User: Which surface does the binder cover on this target, the tRNA-specific adenosine deaminase from a Clostridiales bacterium?

The target sequence is: MTDDITDEEKDIFFMKEALKEAKKSYKKDEVPVGAVLVKEGKIVARGHNNKENKNNPLGHAEIIAINKYCKKYNTWRLNDVTMYVTLEPCLMCSSILQQVRIARTVIAANDPKTGAMGSIININDIKSNHKICIEKGILLEESEELLKTFFKRLRDEKKRKKENI

The starting minibinder, 65 residues long, is: MAEELRRRLREALAEEDFLAAVKYYKELVREVGSDEADRIAREVAREVGADFPYGLRLLYRRFRQ

Co-folded model of the target and the binder:
């Protein structure tokens, strides 16, 4: 189809789309994590973090994108789908990605505190009937900067509230 | 034909079929040159409320030489 474009170039493009989703979370004062699902060069679902505003512990970018895909296409299997996500999935999201048989997960930034695709654990090391192709580091610096800016803003807000009390 | 390629590019962007969009943009460059293809692509993206992917356009320019 577009044989002049390398796999890395495609991965960079789709990760930029996931970062656009992350910025939507940023604007809503949510941790800026975004995800897109891609099948055959088409974005088939999008999601961004929306946990605090909905009081929904399942409001992770990954789960929102997966639910949208499953509802739209009337299926629970994602075995021909790639997820691009701006932050390494936690154990909850990694387990769901394994359950839906995701083919490939491409990650921008690692999460050393909760990441389950190579940081605190690797979901592929748990005995199961499905292994995920995991790739890391696509647009790592851009994702890290967005996260750092977000948490700096939270710290600055907390400081101002203390000074006003 | 440039008019047909414009229409196909518009449809691909509206459907978020970005590999198809790159294909038709590449064909447009061959038909009308890179400056005119870029103008058409930006116009079409605006019409459907889509951003024409900047990174994909830059990467395509790398390969059209």
């Amino acid at each position: 189809m577009t044989d002049d474009i390398t796999d890395e170039e495609k991965d960079i493009f789709f990760m930029k789309e996931a970062l656009k989703e992350a910025k939507k979370s940023y604007k809503k004062d949510e941790v800026p994590v975004g995800a897109v699902l891609v099948k055959e060069g088409k974005i088939v679902a999008r999601g961004h973090n929306n946990k605090e505003n909905k009081n929904n512990p399942l409001g992770h970018a990954e789960i929102i994108a997966i639910n949208k895909y499953c509802k739209k296409y009337n299926t629970w299997r994602l075995n021909d789908v790639t997820m691009y996500v701006t932050l390494e999935p936690c154990l909850m999201c990694s387990s769901i990605l394994q359950q839906v048989r995701i083919a490939r997960t491409v990650i921008a930034a690692n999460d050393p505190k909760t990441g389950a695709m190579g940081s605190i654990i690797n979901i592929n090391d748990i005995k199961s009937n499905h292994k995920i192709c995991i790739e890391k580091g696509i647009l790592l610096e851009e994702s890290e900067e967005l996260l750092k800016t977000f948490f700096k803003r939270l710290r600055d807000e907390k400081k101002r509230k203390k000074e006003n009390i | 034909m440039a008019e047909e390629l414009r229409r196909r590019l518009r449809e691909a962007l509206a459907e978020e079929d970005f590999l198809a969009a790159v294909k038709y943009y590449k064909e447009l460059v061959r038909e009308v040159g890179s400056d005119e293809a870029d103008r058409i692509a930006r116009e079409v993206a605006r019409e459907v409320g889509a951003d024409f992917p900047y990174g994909l356009r830059l990467l395509y320019r790398r390969f059209r030489q």

Advisor: The site spans the target's N-terminal tail, the helix after it, and a nearby loop and strand, mixing hydrophobic and charged side chains. All structures and binding effects here are computed, and none has been tested by experiment. Each round makes replacements in the best binder so far, the parent sequence.

User: What comes of changing glutamate 16 to leucine, phenylalanine 18 to tyrosine and lysine 23 to arginine?

Advisor: The predicted effect is negative, so the parent sequence stays. Binder position 16 lies in a loop and the others in helix 2. Neither design has a reliable placement on the target, so contacts cannot explain the difference.

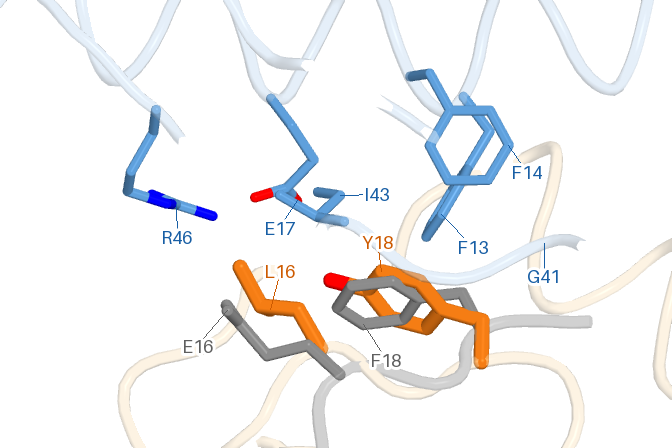
Glutamate 16 to leucine and phenylalanine 18 to tyrosine, old side chains gray and new orange, with target Phe13, Phe14, Ile43 and Arg46 in blue. These views use one predicted model apiece and draw its polar contacts as dashes; the text follows the consensus of the predictions, so the two can differ.

User: And glutamate 16 to lysine with alanine 20 to leucine?

Advisor: This pair is predicted to diminish binding and is dropped. It reverses a loop charge and adds bulk to helix 2, but the binder's placement remains uncertain.

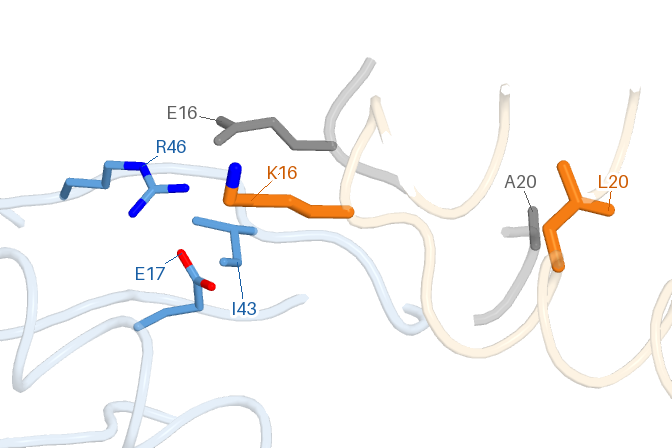
Glutamate 16 to lysine and alanine 20 to leucine, with target Glu17, Ile43 and Arg46.

User: What about leucine 19 to arginine and valine 22 to leucine, both in helix 2?

Advisor: By the model, this variant is less likely to bind, and the starting design stays. One hydrophobic side chain becomes charged and another grows, with no dependable interface to interpret.

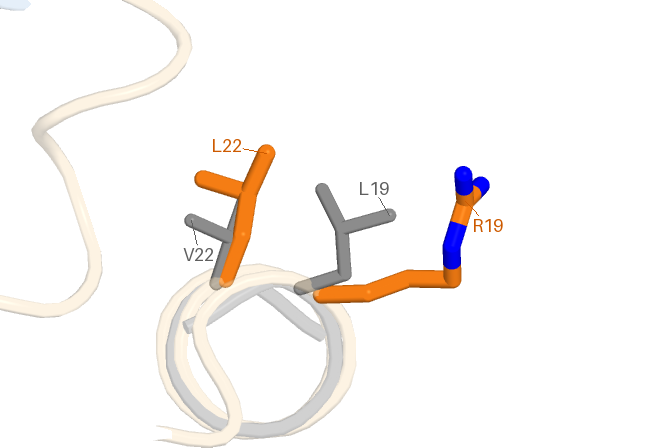
Leucine 19 to arginine and valine 22 to leucine, with the old binder laid onto the new pose and no target residue close enough to draw.

User: How do aspartate 17 to asparagine and phenylalanine 52 to tryptophan, both in loops, fare?

Advisor: They are predicted to boost binding, and both enter the parent sequence. The binder now takes a defined position, with its Asn17 against target Lys42, while its Trp52 makes no consistent contact. Removing a negative charge may help near this acid-rich site, but neither replacement can take the credit alone.

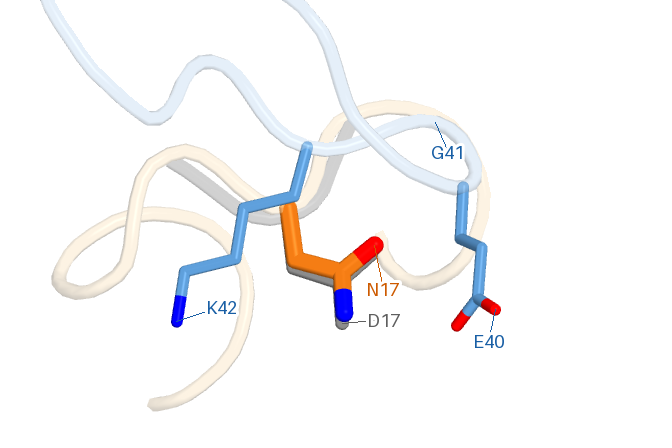
Aspartate 17 to asparagine, with target Glu40, Gly41 and Lys42.

User: What follows from lysine 26 to methionine, tyrosine 54 to leucine and phenylalanine 63 to leucine?

Advisor: The round has a negative predicted effect and is discarded. In the parent sequence, Lys26 in helix 2 hydrogen-bonds to the backbone of target Asp3, while Tyr54 and Phe63 in helix 4 rest against target Lys16 and Asp3, respectively. The variant has no clear placement, perhaps because it loses a hydrogen-bond donor and both rings.

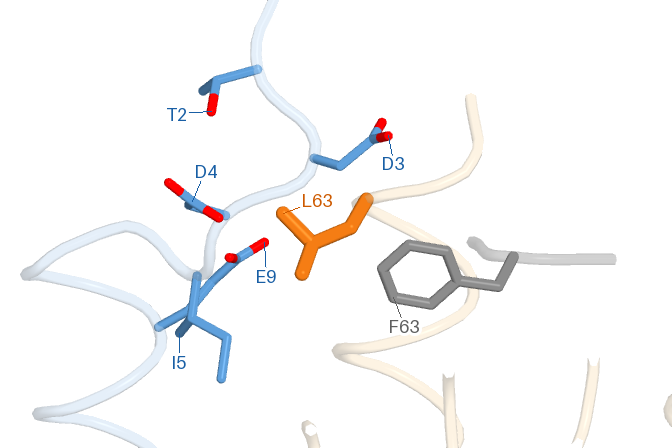
Phenylalanine 63 to leucine, laid onto the earlier pose, with target Asp3, Asp4 and Ile5.

User: And lysine 26 to arginine, tyrosine 54 to glutamate and glycine 55 to valine?

Advisor: These are predicted to diminish binding, so none is kept. The docking becomes uncertain. Binder Gly55 in helix 4 only grazes target Phe13, and valine might crowd that spot, while glutamate removes the ring that lay against target Lys16.

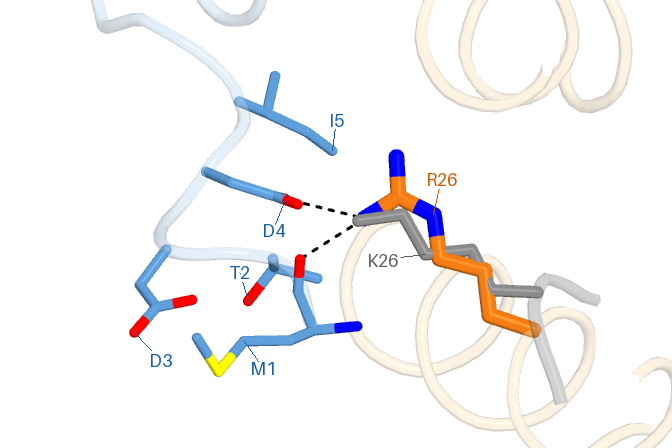
Lysine 26 to arginine, with target Asp3, Asp4 and Ile5.

User: What about leucine 19 to alanine with alanine 41 to serine?

Advisor: The model makes this design less likely to bind, and it is set aside. Binder Leu19 touches target Lys10 and Gly41 and shares a backbone hydrogen bond with the latter; binder Ala41 in helix 3 has no lasting target contact. The variant lacks a settled position, which could reflect lost packing or serine's weaker preference for helices.

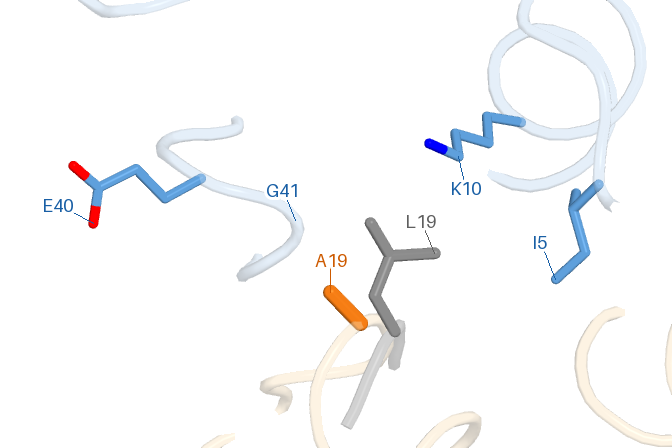
Leucine 19 to alanine, with target Ile5, Lys10, Glu40 and Gly41.

User: And leucine 19 to alanine with aspartate 38 to alanine and arginine 57 to glutamate?

Advisor: The predicted effect is strongly positive, and all three join the parent sequence. Binder Ala19 keeps the backbone bond and packing with target Gly41 but no longer reaches target Lys10. Binder Glu16 takes over from Phe18 in touching target Ile43, though it also nears the like-charged target Glu17.

Binder positions 38 and 57, in helices 3 and 4, make no consistent target contact before or after. Since Ala19 also appeared in the previous round, its companions evidently matter, perhaps through the binder's fold; the contacts alone do not explain the gain.

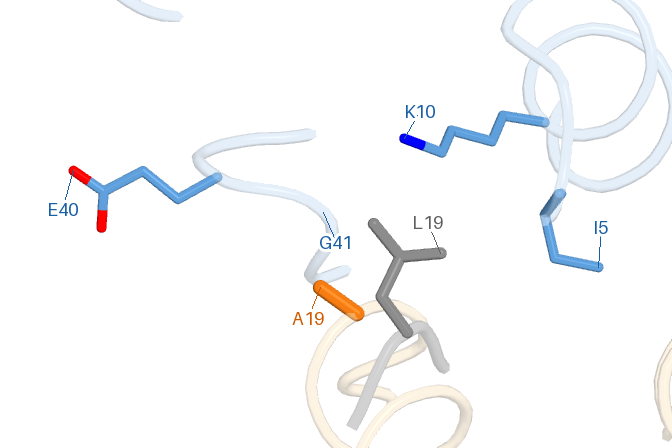
Leucine 19 to alanine, with target Ile5, Lys10, Glu40 and Gly41.

User: What happens with asparagine 17 to tryptophan and arginine 62 to tryptophan?

Advisor: They are predicted to diminish binding sharply and are dropped. Binder Arg62 in helix 4 lies against target Asp4 and Ile5 and forms a salt bridge with target Glu9. Tryptophan cannot supply that charge and may be too bulky beside target Lys42 at binder position 17. No reliable complex emerges.

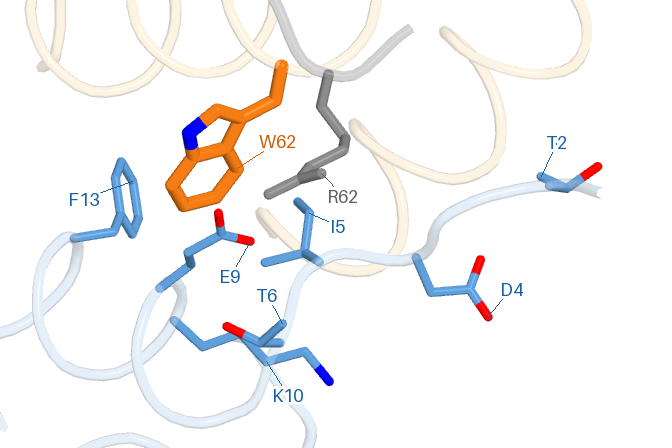
Arginine 62 to tryptophan, with target Asp4, Ile5 and Glu9.

User: How about tryptophan 52 to tyrosine, leucine 58 to alanine and phenylalanine 63 to tyrosine?

Advisor: This variant is far less likely to bind, by the model, so the parent sequence holds. There, binder Trp52 now meets target Phe13, Leu58 in helix 4 meets target Ile5 and Glu9, and Phe63 meets target Asp4 and Ile5. Smaller or more polar side chains may weaken this hydrophobic cover, and the placement becomes unclear.

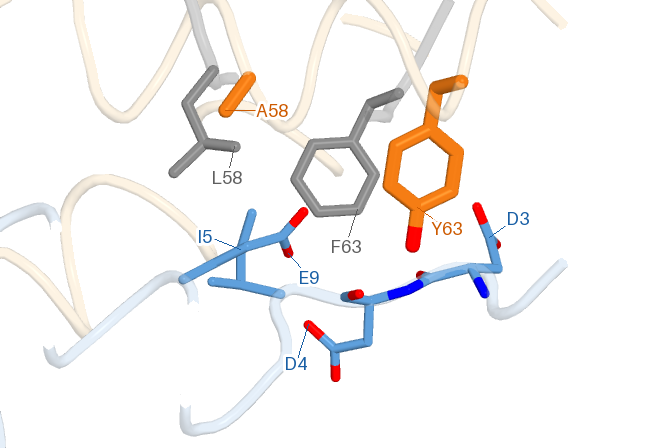
Phenylalanine 63 to tyrosine and leucine 58 to alanine, laid onto the earlier pose, with target Asp4, Ile5 and Glu9.

User: And glutamate 16 to asparagine, asparagine 17 to aspartate and arginine 62 to glutamate?

Advisor: A large negative effect is predicted, and nothing carries forward. The variant has no dependable docking and gives up the charges behind the salt bridges from binder Glu16 to target Arg46 and binder Arg62 to target Glu9. Glutamate at 62 might also repel the target's acidic tail.

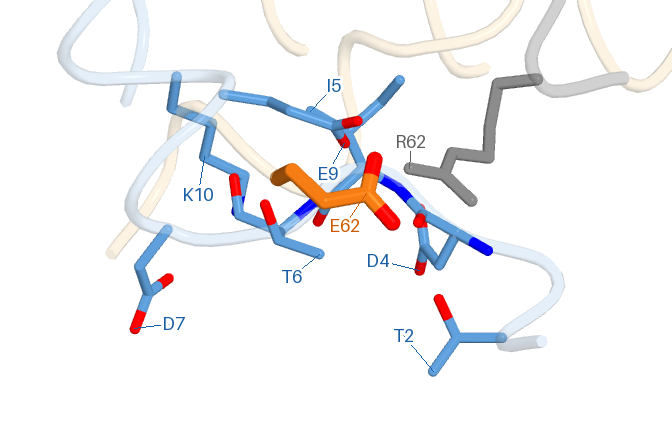
Arginine 62 to glutamate, laid onto the earlier pose, with target Asp4, Asp7 and Glu9.

User: What does asparagine 17 to aspartate do alongside tryptophan 52 to tyrosine?

Advisor: The pair is predicted to diminish binding greatly and is rejected. Aspartate might seem suited to target Lys42, but target Glu40 is also nearby, and tyrosine offers target Phe13 a smaller ring. Either could account for the loss of a defined position.

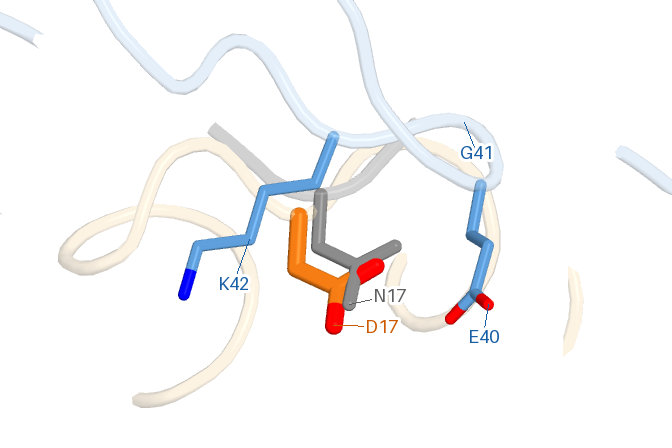
Asparagine 17 to aspartate, with target Glu40, Gly41 and Lys42.

User: And asparagine 17 to aspartate with tryptophan 52 to glutamate?

Advisor: Again the predicted effect is strongly negative, leaving the parent sequence unchanged. Glutamate is a poor partner for target Phe13, and the docking is unresolved. Binder Asp17 recurs in these setbacks but never alone, so its share is unknown.

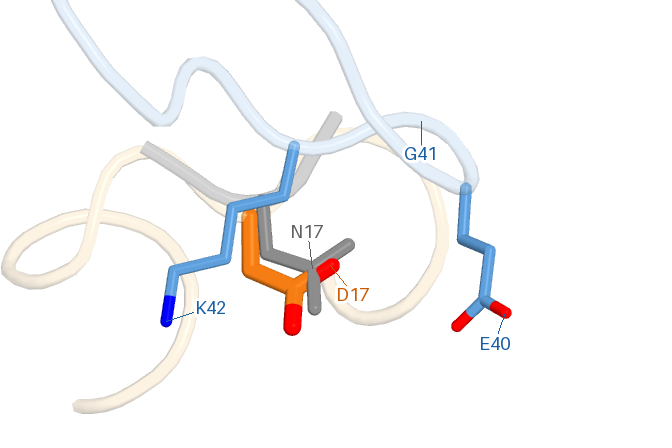
Asparagine 17 to aspartate, beside target Glu40, Gly41 and Lys42.

User: What about glutamate 16 to arginine and tyrosine 54 to phenylalanine?

Advisor: By the model, binding becomes much less likely, so neither stays. Arginine could ease repulsion from target Glu17 but would face target Arg46 with a like charge. Binder Tyr54, which lies against target Ile12, Phe13 and Lys16, loses its hydroxyl. The variant cannot be placed reliably.

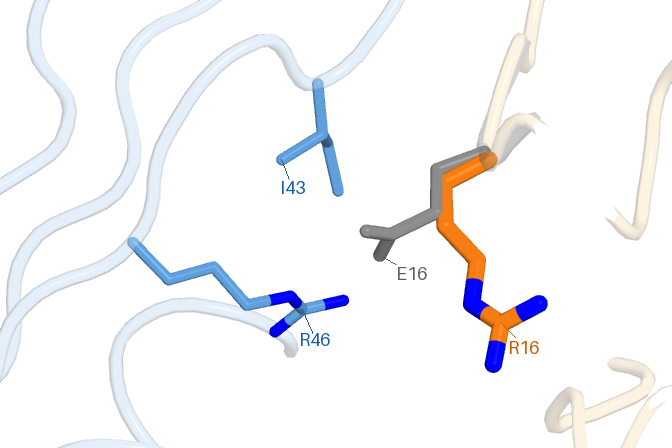
Glutamate 16 to arginine, laid onto the earlier pose, with target Ile43 and Arg46.

User: How do glutamate 15 to isoleucine, tyrosine 54 to tryptophan and arginine 62 to tryptophan fare?

Advisor: They are predicted to diminish binding severely and are discarded. Binder Glu15 in helix 1 only brushes target Lys42 and Ile43. Extra bulk at 54 or loss of the bridge to target Glu9 therefore seems a likelier reason why no clear complex forms.

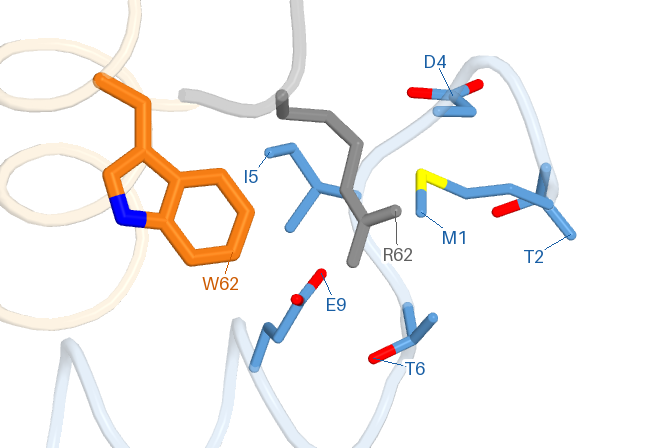
Arginine 62 to tryptophan, laid onto the earlier pose, with target Asp4, Ile5 and Glu9.

User: And alanine 19 to glutamate, valine 32 to isoleucine and phenylalanine 63 to histidine?

Advisor: The predicted effect is negative and large, so the parent sequence stands. Binder Glu19 keeps the contacts with target Gly41 and adds a salt bridge to target Lys10, while position 32 in helix 2 stays off the interface. However, binder His63 loses the packing on target Asp4 and Ile5.

Binder Val22 and Leu58 also leave target Ile5, and binder Asp51 loses its backbone hydrogen bond to target Lys20. New contacts from binder Lys26 to target Asp4 and binder Leu59 to target Ile5 apparently do not compensate. An added salt bridge need not outweigh disturbed packing.

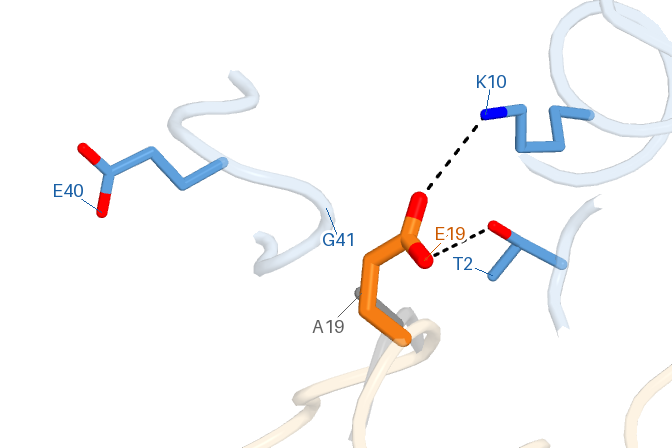
Alanine 19 to glutamate, with target Lys10, Glu40 and Gly41.

User: What comes of glutamate 16 to leucine, aspartate 51 to proline and tyrosine 54 to phenylalanine?

Advisor: This design is far less likely to bind, according to the model, and is dropped. Binder Asp51, in a loop, holds target Lys20 through packing, a salt bridge and a backbone hydrogen bond. Removing the acidic partners of both target Lys20 and Arg46 plausibly explains the uncertain placement.

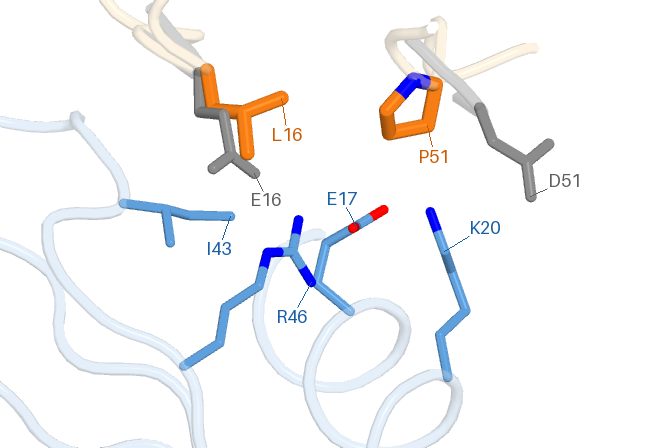
Glutamate 16 to leucine and aspartate 51 to proline, laid onto the earlier pose, with target Glu17, Lys20, Ile43 and Arg46.

User: What about asparagine 17 to glutamine and phenylalanine 63 to tyrosine?

Advisor: Together they are predicted to diminish binding steeply, and neither is retained. Although both replacements are conservative, the binder loses its defined position. Extra length near target Lys42 or a hydroxyl near target Ile5 may fit poorly.

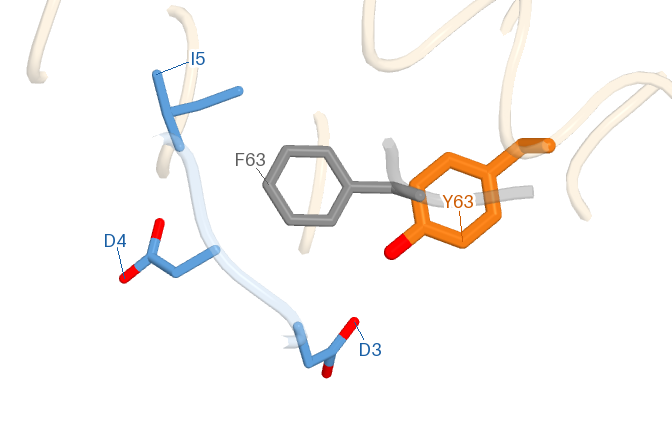
Phenylalanine 63 to tyrosine, laid onto the earlier pose, with target Asp3, Asp4 and Ile5.

User: And alanine 19 to leucine with tryptophan 52 to phenylalanine?

Advisor: The predicted effect is strongly negative, so the parent sequence remains. Binder Leu19 preserves the contacts with target Gly41, but Phe52 no longer holds target Phe13, and Asp51 loses its backbone bond to target Lys20. In binder helix 4, Leu59 gains target Asp3 and Ile5, Phe63 moves from target Asp4 to Asp3, and Arg62 leaves target Ile5. The smaller ring at 52, the larger side chain at 19, or both may shift the binder.

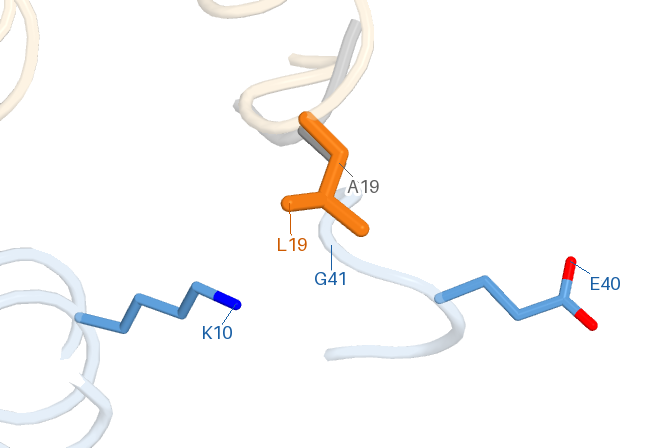
Alanine 19 to leucine, with target Lys10, Glu40 and Gly41.

User: Which design comes out best overall?

Advisor: The one from round eight, which by the model is far more likely to bind than the start. It carries aspartate 17 to asparagine, leucine 19 to alanine, aspartate 38 to alanine, phenylalanine 52 to tryptophan and arginine 57 to glutamate.

Its sequence is: MAEELRRRLREALAEENFAAAVKYYKELVREVGSDEAARIAREVAREVGADWPYGLELLYRRFRQ

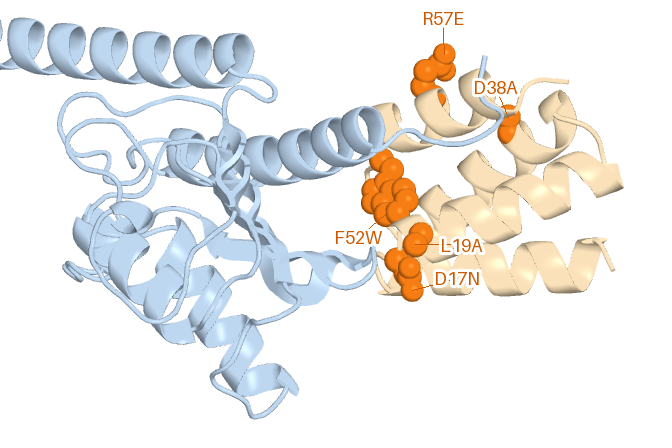
The whole final complex, with the target pale blue, the binder pale orange and side chains that differ from the start as orange spheres.

User: What does this target want from a binder?

Advisor: The predictions favor aromatic side chains at binder positions 18, 52 and 54 around target Phe13, and hydrophobic ones at 22, 58 and 63 around target Ile5. Backbone hydrogen bonds join binder Glu16 to target Ile43 and binder Phe18 and Ala19 to target Gly41, with neutral Asn17 against target Lys42. Complementary charges complete the interface: binder Glu16, Lys26, Asp51 and Arg62 pair with target Arg46, Asp4, Lys20 and Glu9, respectively.

They disfavor removing those charges, shrinking binder Trp52, placing an acidic or larger residue at 17, and putting a more polar ring at 63. Because every round combines replacements, each preference at a single position remains an inference.